Q: What chemical problem does this site on the SUKH-3 domain containing protein pose for a binder?

A: It puts oily and charged surfaces side by side. A tryptophan and a hydrophobic stretch of helix lie beside acidic side chains and exposed loop backbone. A binder has to cover the nonpolar part while offering partners to the polar groups it takes out of water. All structures and outcomes here are computed predictions, not measurements.

Q: The target sequence is: MSSWSPEVDEVLEASGWTPGRKVDTARWRSMFHAVGLAMHDAAEAFLQEFGGLTVNVSGPGISCARTPFELNPELAWGEDDRFTEWGEAIGRHLYPLGELDHGRFFLGIDEVGMIYLVETWVASFGPMPHAMENLVLGVAPRRIDEGYEPAGQPS

The starting minibinder, 64 residues long, is: MKYTREEIQEIVATRSRRESREIMGEQFEPMSLEELEEELEEFKKLGASDFILKILMMLIALKQ

In silico complex, binder last:
């Protein structure tokens, strides 16, 4: 009952989600463990339920355009340093979830279930499950990278 | 094998991370665990970037 609106349910179901969905996360866990990113409980819970989905939305949203997102951590191959460095900068354990806007932005999750855009800057969509509503319905994330600079990034 | 190791290093140094990741995936993902371990050691000898080494380590993990 504390999940999202019926509109969000319809979008997720059209993308292949069902209540109780549970997929194997072992492949993603092995990939990122090899480079020092451990799949924390919040990441595992998210990826068990939503991993592998492509959510195709478009058009005007609540405060920004709705854009498609793909929930596949493998899309962050070679970008583990971005998640580790931003995690350290903001005091969280960030784990990759996939990409937003046809690969324009990476998506990440921290250990308490907050969802982020992770780029040369970082912004928050807030905590799950509300973050999923924000992604589907087009609510702009909030930049949180005040003064933080990952290696090799401009301020 | 489509590219030499030196060519892979040049690709990673000059192209986007996305394109480099795709090229490395095409070349290295089909390799066996033993072949990937050899590639990792050879790229280490060449002083390859962390980007290259980490992608190979992730592929090696997937073969286990």
């Amino acid at each position: 009952m504390s999940s999202w609106s019926p509109e969000v349910d319809e979008v997720l179901e059209a993308s292949g989600w069902t209540p109780g969905r549970k997929v194997d996360t072992a492949r993603w866990r092995s990939m990122f463990h090899a480079v020092g990113l451990a799949m924390h409980d919040a990441a595992e819970a998210f990826l068990q339920e939503f991993g592998g989905l492509t959510v195709n939305v478009s058009g005007p949203g609540i405060s920004c355009a709705r854009t498609p997102f793909e929930l596949n951590p493998e899309l962050a191959w070679g970008e583990d340093d971005r998640f580790t460095e931003w995690g350290e900068a903001i005091g969280r354990h960030l784990y990759p979830l996939g990409e937003l806007d046809h690969g324009r932005f990476f998506l990440g999750i921290d250990e308490v279930g907050m969802i982020y855009l992770v780029e040369t800057w970082v912004a928050s969509f807030g905590p799950m499950p509300h973050a999923m509503e924000n992604l589907v319905l087009g609510v702009a994330p909030r930049r949180i990278d005040e003064g933080y600079e990952p290696a090799g990034q401009p301020s | 094998m489509k590219y030499t190791r030196e060519e892979i290093q040049e690709i990673v140094a000059t192209r986007s991370r996305r394109e480099s990741r795709e090229i490395m995936g095409e070349q290295f993902e089909p390799m066996s665990l033993e072949e990937l371990e050899e590639e990792l050691e050879e790229f280490k000898k060449l002083g390859a970037s962390d980007f290259i080494l980490k992608i190979l380590m992730m592929l090696i993990a997937l073969k286990q």

How do they meet?

A: The binder's second helix brings Arg17, Arg18 and Arg21 up to target glutamates. Its fourth helix lies across the target's Met31, Phe32, Val35 and Trp77.

Q: The first mutant makes two replacements in that fourth helix, M58L and L62W. Met58 touches all four of those target residues, and Leu62 rests against the target's Arg27 and Met31. Does the pair strengthen predicted binding?

A: No, predicted binding gets far weaker, and no reliable complex emerges. Branched leucine may fit poorly where methionine lay, or tryptophan may be too bulky, but the two effects cannot be separated.

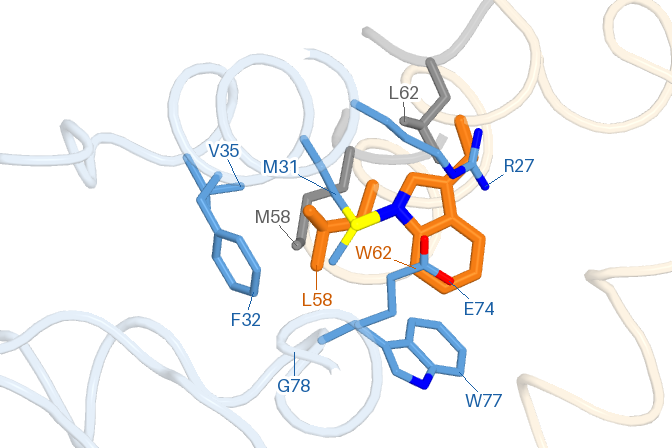
M58L and L62W near Arg27, Met31, Phe32, Val35 and Trp77, with old side chains gray, new ones orange and target residues blue. Only one of the repeated predictions is pictured each time, with dashes for its possible hydrogen bonds; the description keeps to bonds found in a majority of the models.

Q: The binder's Arg21 lies against target Trp77, hydrogen-bonds to the backbone of Leu75 and Trp77, and forms a salt bridge with Glu99. Which direction does modelled binding move with R21K?

A: Sharply upward, making this mutant the current lead. Lys21 keeps the backbone bonds and the packing but gives up Glu99, while the binder's Arg17 gains a hydrogen bond to the backbone of target Gly78. Lysine's compact charged tip probably settles into this loop more easily.

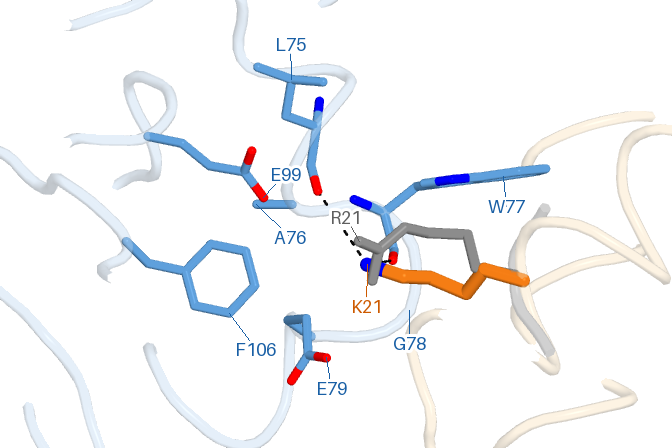
R21K beside the target's Leu75, Trp77, Gly78 and Glu99.

Q: Next come F51W and K54R, in the fourth helix. Phe51 covers target Gly78, while Lys54 touches target Val35 and pairs with Asp80. True or false: this mutant is predicted to bind less tightly than the current lead.

A: False; it is predicted to bind more tightly, and both replacements stay. Trp51 hydrogen-bonds to the Gly78 backbone, which a phenylalanine ring cannot do. Arg54 lies against Val35 and Asp80 and forms salt bridges with both Asp80 and Asp81. Either addition could explain the gain.

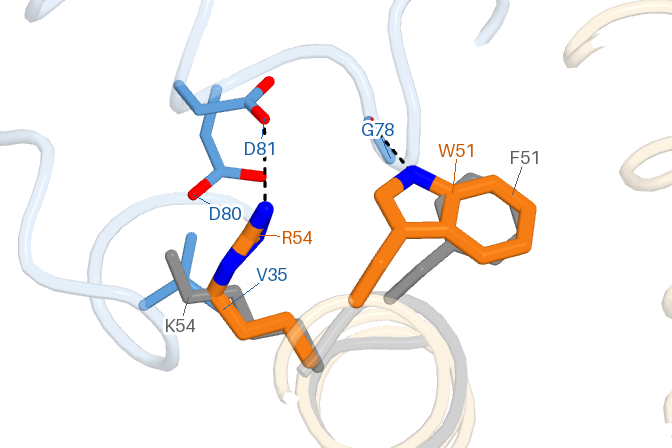
F51W and K54R with the target's Val35, Gly78, Asp80 and Asp81.

Q: R54I with L62A changes that arginine and the leucine touching target Arg27 and Met31. Does this improve computed binding?

A: No, computed binding is much weaker, with no dependable placement of the binder. Isoleucine cannot form salt bridges and alanine covers less surface than leucine, so both may contribute.

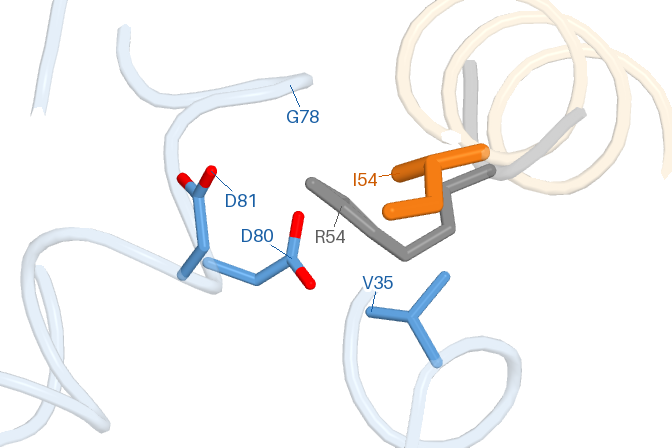
R54I laid onto the earlier design's pose, near target Val35, Asp80 and Asp81.

Q: The binder's Lys21 now pairs with target Glu79 as well as holding the Leu75 and Trp77 backbone. Leu33, in the binder's third helix, has no steady target contact. Which way does predicted binding go with K21R plus L33E?

A: Steeply downward, and the binder shifts position. Arg21 touches target Trp77 and Phe106 and pairs with Glu79 and Glu99, but the backbone bonds disappear. Glu33 stays clear of the target, though a charge replacing leucine might unsettle the binder's own fold.

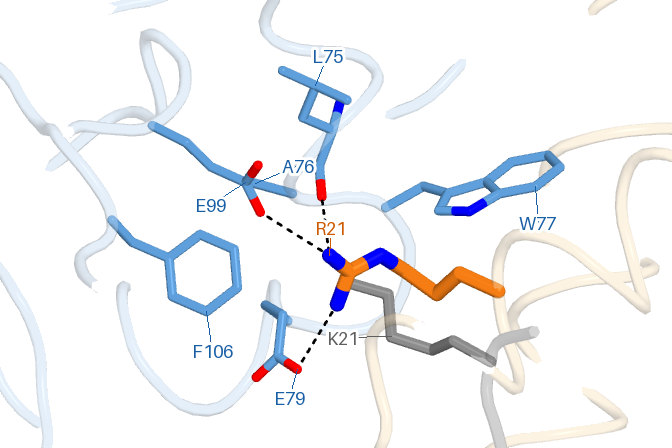
K21R among the target's Trp77, Glu79, Glu99 and Phe106.

Q: M58G removes the side chain lying among target Met31, Phe32, Val35 and Trp77. True or false: expected binding is weaker than the current lead's.

A: True, it is expected to be far weaker, and no trustworthy bound structure results. Glycine presumably leaves the hydrophobic patch unfilled, and it also tends to destabilize helices.

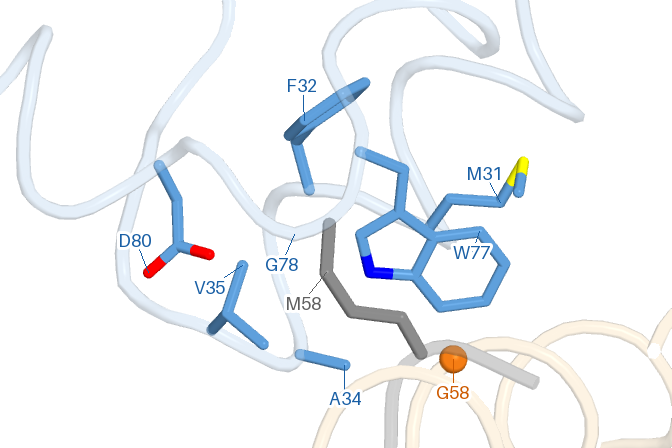
M58G facing the target's Met31, Phe32, Val35 and Trp77.

Q: Ala61, in the binder's fourth helix, only grazes target Ser30, Met31 and Ala34. Does A61F strengthen modelled binding?

A: No, modelled binding falls a long way, and the binder's placement becomes uncertain. The gap beside alanine may be too narrow for a ring.

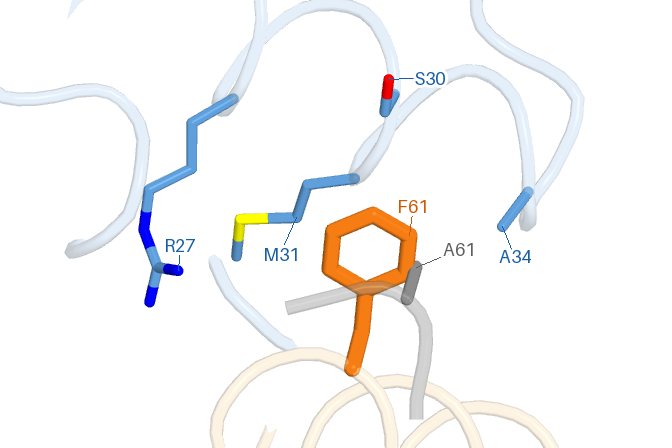
A61F near the target's Arg27, Ser30, Met31 and Ala34.

Q: And where does predicted binding go with A61H, at the same lightly touching alanine?

A: Far downward. His61 reaches target Ala34, but the binder's Ile55 loses contact with target Gly78. Extra bulk here may lever the helix out of its seat.

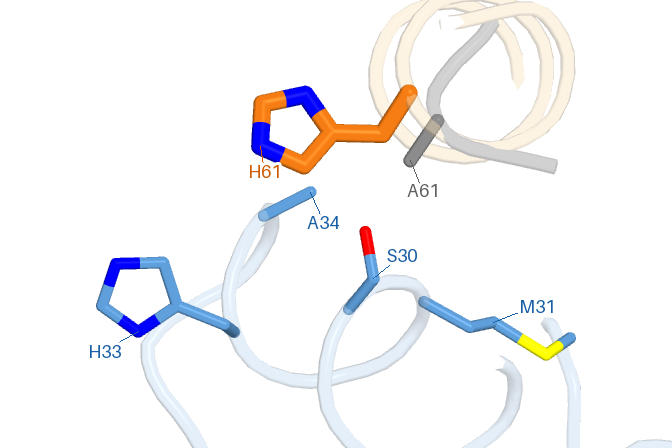
A61H beside the target's Ser30, Met31, His33 and Ala34.

Q: R54L alone replaces the arginine that touches target Val35 and pairs with Asp80 and Asp81. True or false: computed affinity drops.

A: True, it drops greatly in the prediction, leaving no convincing complex. Leucine could suit Val35 but offers the aspartates nothing, which suggests that the positive charge matters.

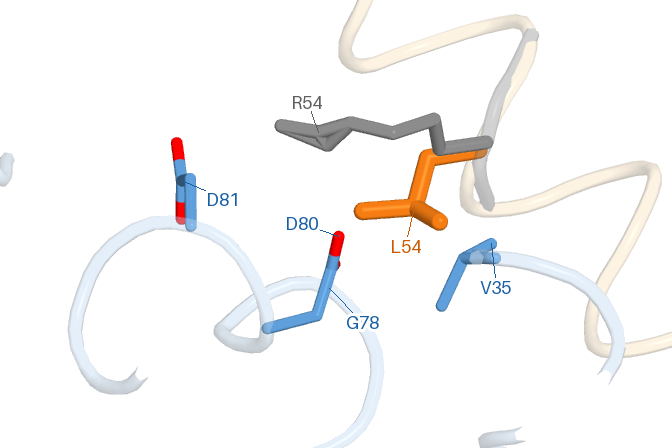
R54L laid onto the earlier design's pose, by target Val35, Asp80 and Asp81.

Q: Now take K21R by itself, replacing the lysine bonded to the target's Leu75 and Trp77 backbone. Is binding predicted to strengthen?

A: No, it is predicted to weaken greatly, even without L33E. Arg21 keeps the Trp77 packing and Glu79 salt bridge but loses both backbone bonds. Arginine makes those bonds in the starting design and still trails lysine there, so the likelier common cause is an awkward fit of its broad tip.

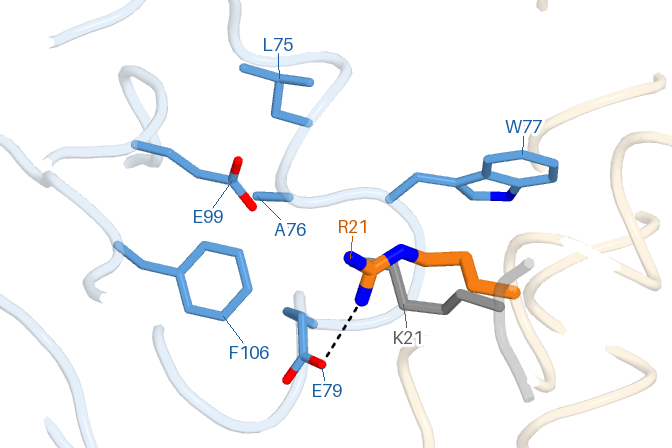
K21R with the target's Leu75, Trp77 and Glu79.

Q: The binder's Arg17 bonds to the backbone of target Gly78, pairs with Glu79 and Asp81, and touches Ser155. Its Arg54 holds target Asp80 and Asp81. Which direction does modelled binding take with R17Y and R54V?

A: Strongly downward, with no reliable arrangement of the two proteins. Removing two positive charges from an acidic patch is the probable cause, although tyrosine's own share is unknown.

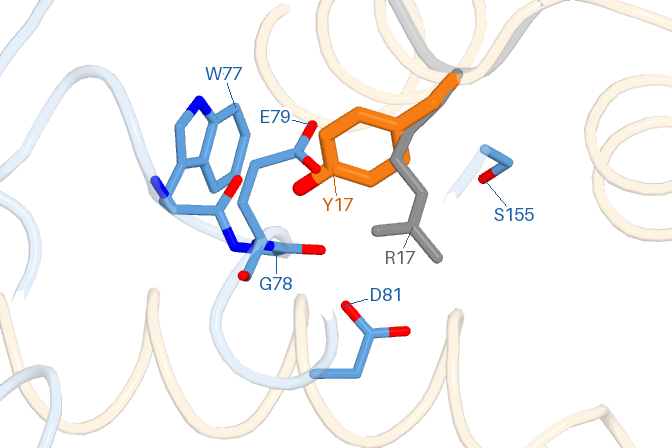
R17Y laid onto the earlier design's pose, near target Gly78, Glu79, Asp81 and Ser155.

Q: K21N puts an amide in place of the lysine contacting target Leu75, Trp77 and Glu79. True or false: predicted binding loosens.

A: True, by a wide margin, and the prediction finds no secure placement. Asparagine can donate hydrogen bonds, but it is uncharged and probably too short to reach the loop.

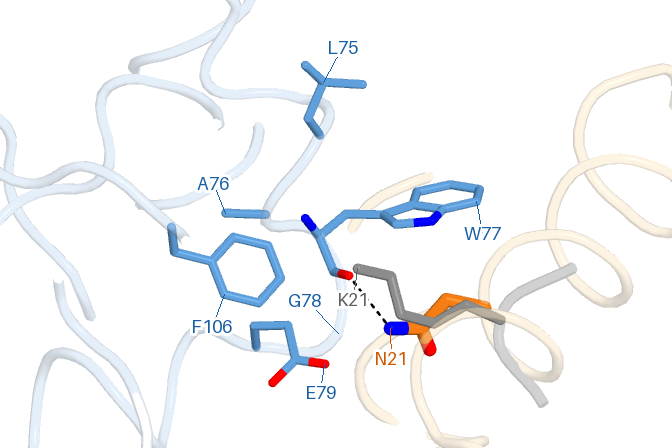
K21N near the target's Leu75, Trp77 and Glu79.

Q: M58F offers an aromatic ring where methionine meets target Met31, Phe32, Val35 and Trp77. Does it tighten computed binding?

A: No, computed binding is far weaker. Phe58 keeps those partners and adds Gly78. However, binder Lys21 loses its bond to target Leu75, while binder Ile55 and Leu62 part from target Gly78 and Arg27, respectively. The rigid ring seems to fit at its neighbors' expense.

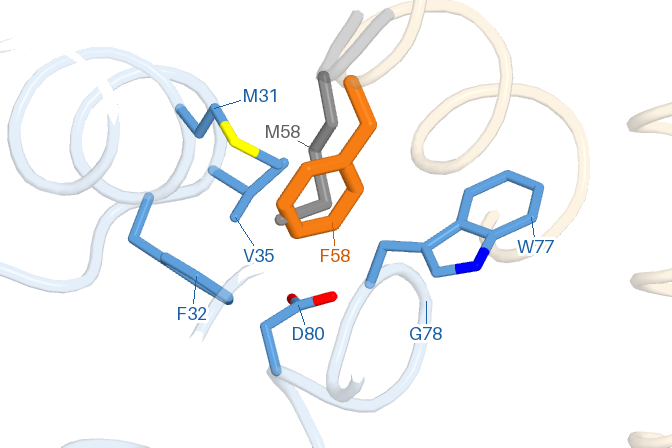
M58F among the target's Met31, Phe32, Val35, Trp77 and Gly78.

Q: R54K changes the arginine spanning target Val35, Asp80 and Asp81, and L59Y changes a fourth-helix leucine resting on target Trp77. Together, which way do they move expected affinity?

A: Far downward. Lys54 holds only Asp80, and Tyr59 finds no lasting target contact. The binder's Ile55 also leaves Gly78, and its Met58 leaves Val35. Lysine's shorter reach, tyrosine's bulk or both could be responsible.

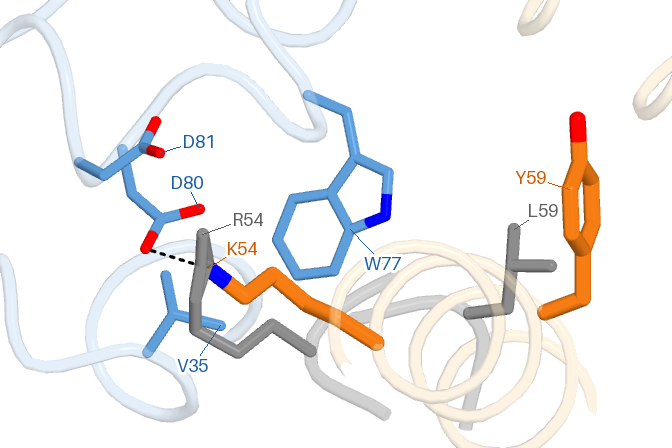
R54K and L59Y with the target's Val35, Trp77, Asp80 and Asp81.

Q: A61T modestly enlarges the alanine skimming target Ser30, Met31 and Ala34. True or false: this mutant is modelled as binding less tightly.

A: True, modelled binding is much weaker. Thr61 touches Ser30, but binder Lys21 loses its bond to the target's Leu75 backbone. With phenylalanine and histidine also faring badly, this position appears to have little spare room.

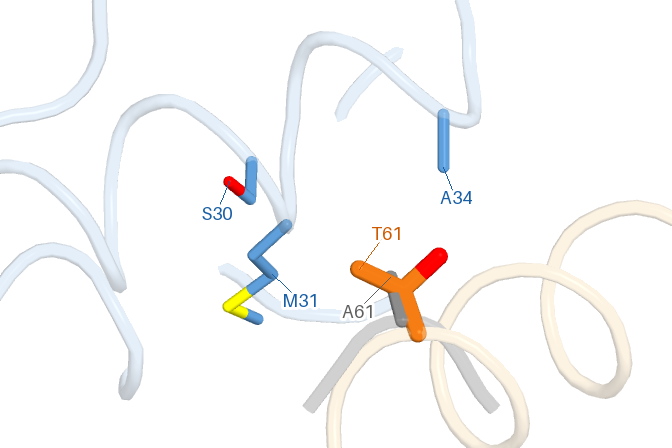
A61T beside the target's Ser30, Met31 and Ala34.

Q: The binder's Pro30, in the second helix, makes no steady target contact, while its Ile55, in the fourth, touches target Trp77 and Gly78. Do P30T and I55S strengthen predicted binding?

A: Yes, predicted binding improves, and this becomes the current lead. Thr30 remains off the target, and Ser55 touches only Trp77. Elsewhere in the binder, Met24 now meets Trp77, Glu29 hydrogen-bonds to it, and Lys21 rests against target Glu79. Removing proline may relax the helix, or the smaller serine may let neighbors close in, but neither replacement is tested alone.

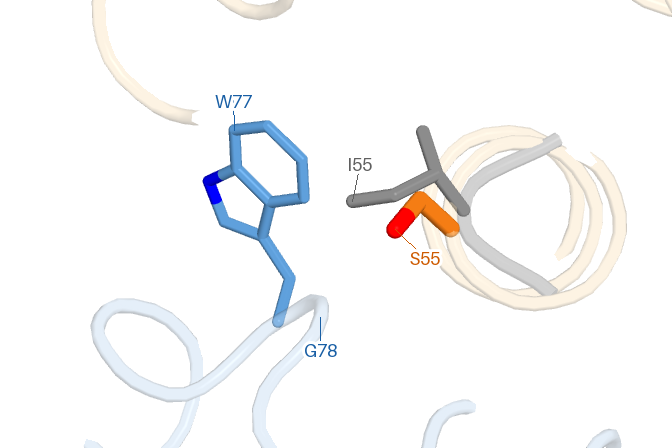
I55S next to the target's Trp77 and Gly78.

Q: Which direction does computed binding move with M24L, at the second-helix methionine now touching target Trp77?

A: Upward, so the replacement is kept. Leu24 has no steady target contact, but the binder's Phe28 and Trp51 now lie against Trp77. Binder Lys21, Met58 and Ala61 lose packing against target Glu79, Gly78 and Met31, respectively. Leucine may help arrange the aromatic rings from within, though these mixed changes do not clearly explain the gain.

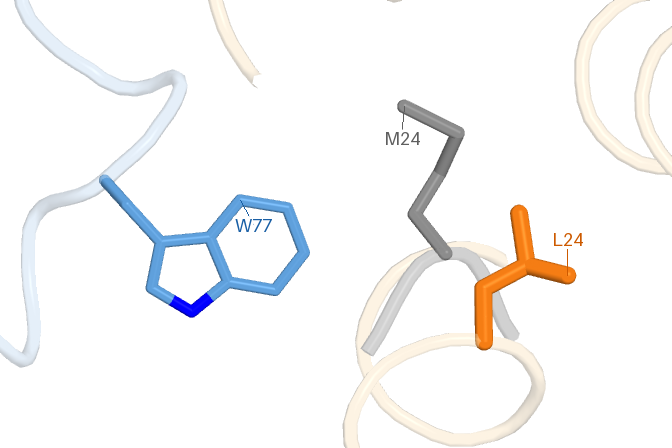
M24L near the target's Trp77.

Q: Which design is best overall?

A: That last mutant, carrying R21K, M24L, P30T, F51W, K54R and I55S. It is predicted to bind far better than the starting design, with a confidently modelled interface.

Its sequence is: MKYTREEIQEIVATRSRRESKEILGEQFETMSLEELEEELEEFKKLGASDWILRSLMMLIALKQ

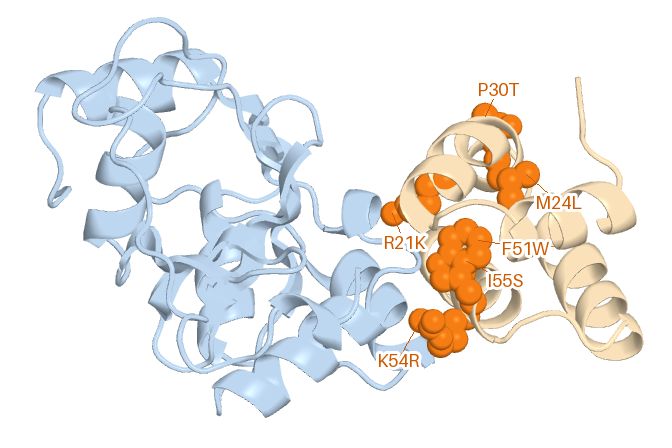
The whole final complex, with the target pale blue, the binder pale orange and side chains that differ from the start as orange spheres.

Q: What does this target want from a binder?

A: The predictions favor enclosing target Trp77, here with the binder's Lys21, Phe28, Glu29, Trp51, Ser55, Met58 and Leu59. They also favor hydrogen-bond donors for the nearby target backbone: lysine at binder position 21 for Leu75 and Trp77, and the binder's Arg17 and Trp51 for Gly78.

Around that center, the favored design meets acid with base. Binder Arg17 pairs with target Glu79 and Asp81, Arg54 with Asp80 and Asp81, and Arg18 with Glu119. Against the target's hydrophobic helix, it keeps flexible methionine at binder position 58, leucine at 62 and small alanine at 61, with leucine at 24 behind the interface.

The predictions argue against arginine or asparagine at 21, hydrophobic replacements at 54, glycine or phenylalanine at 58, and larger side chains at 61. They favor a fit that preserves the whole interface over an extra local contact that disturbs it.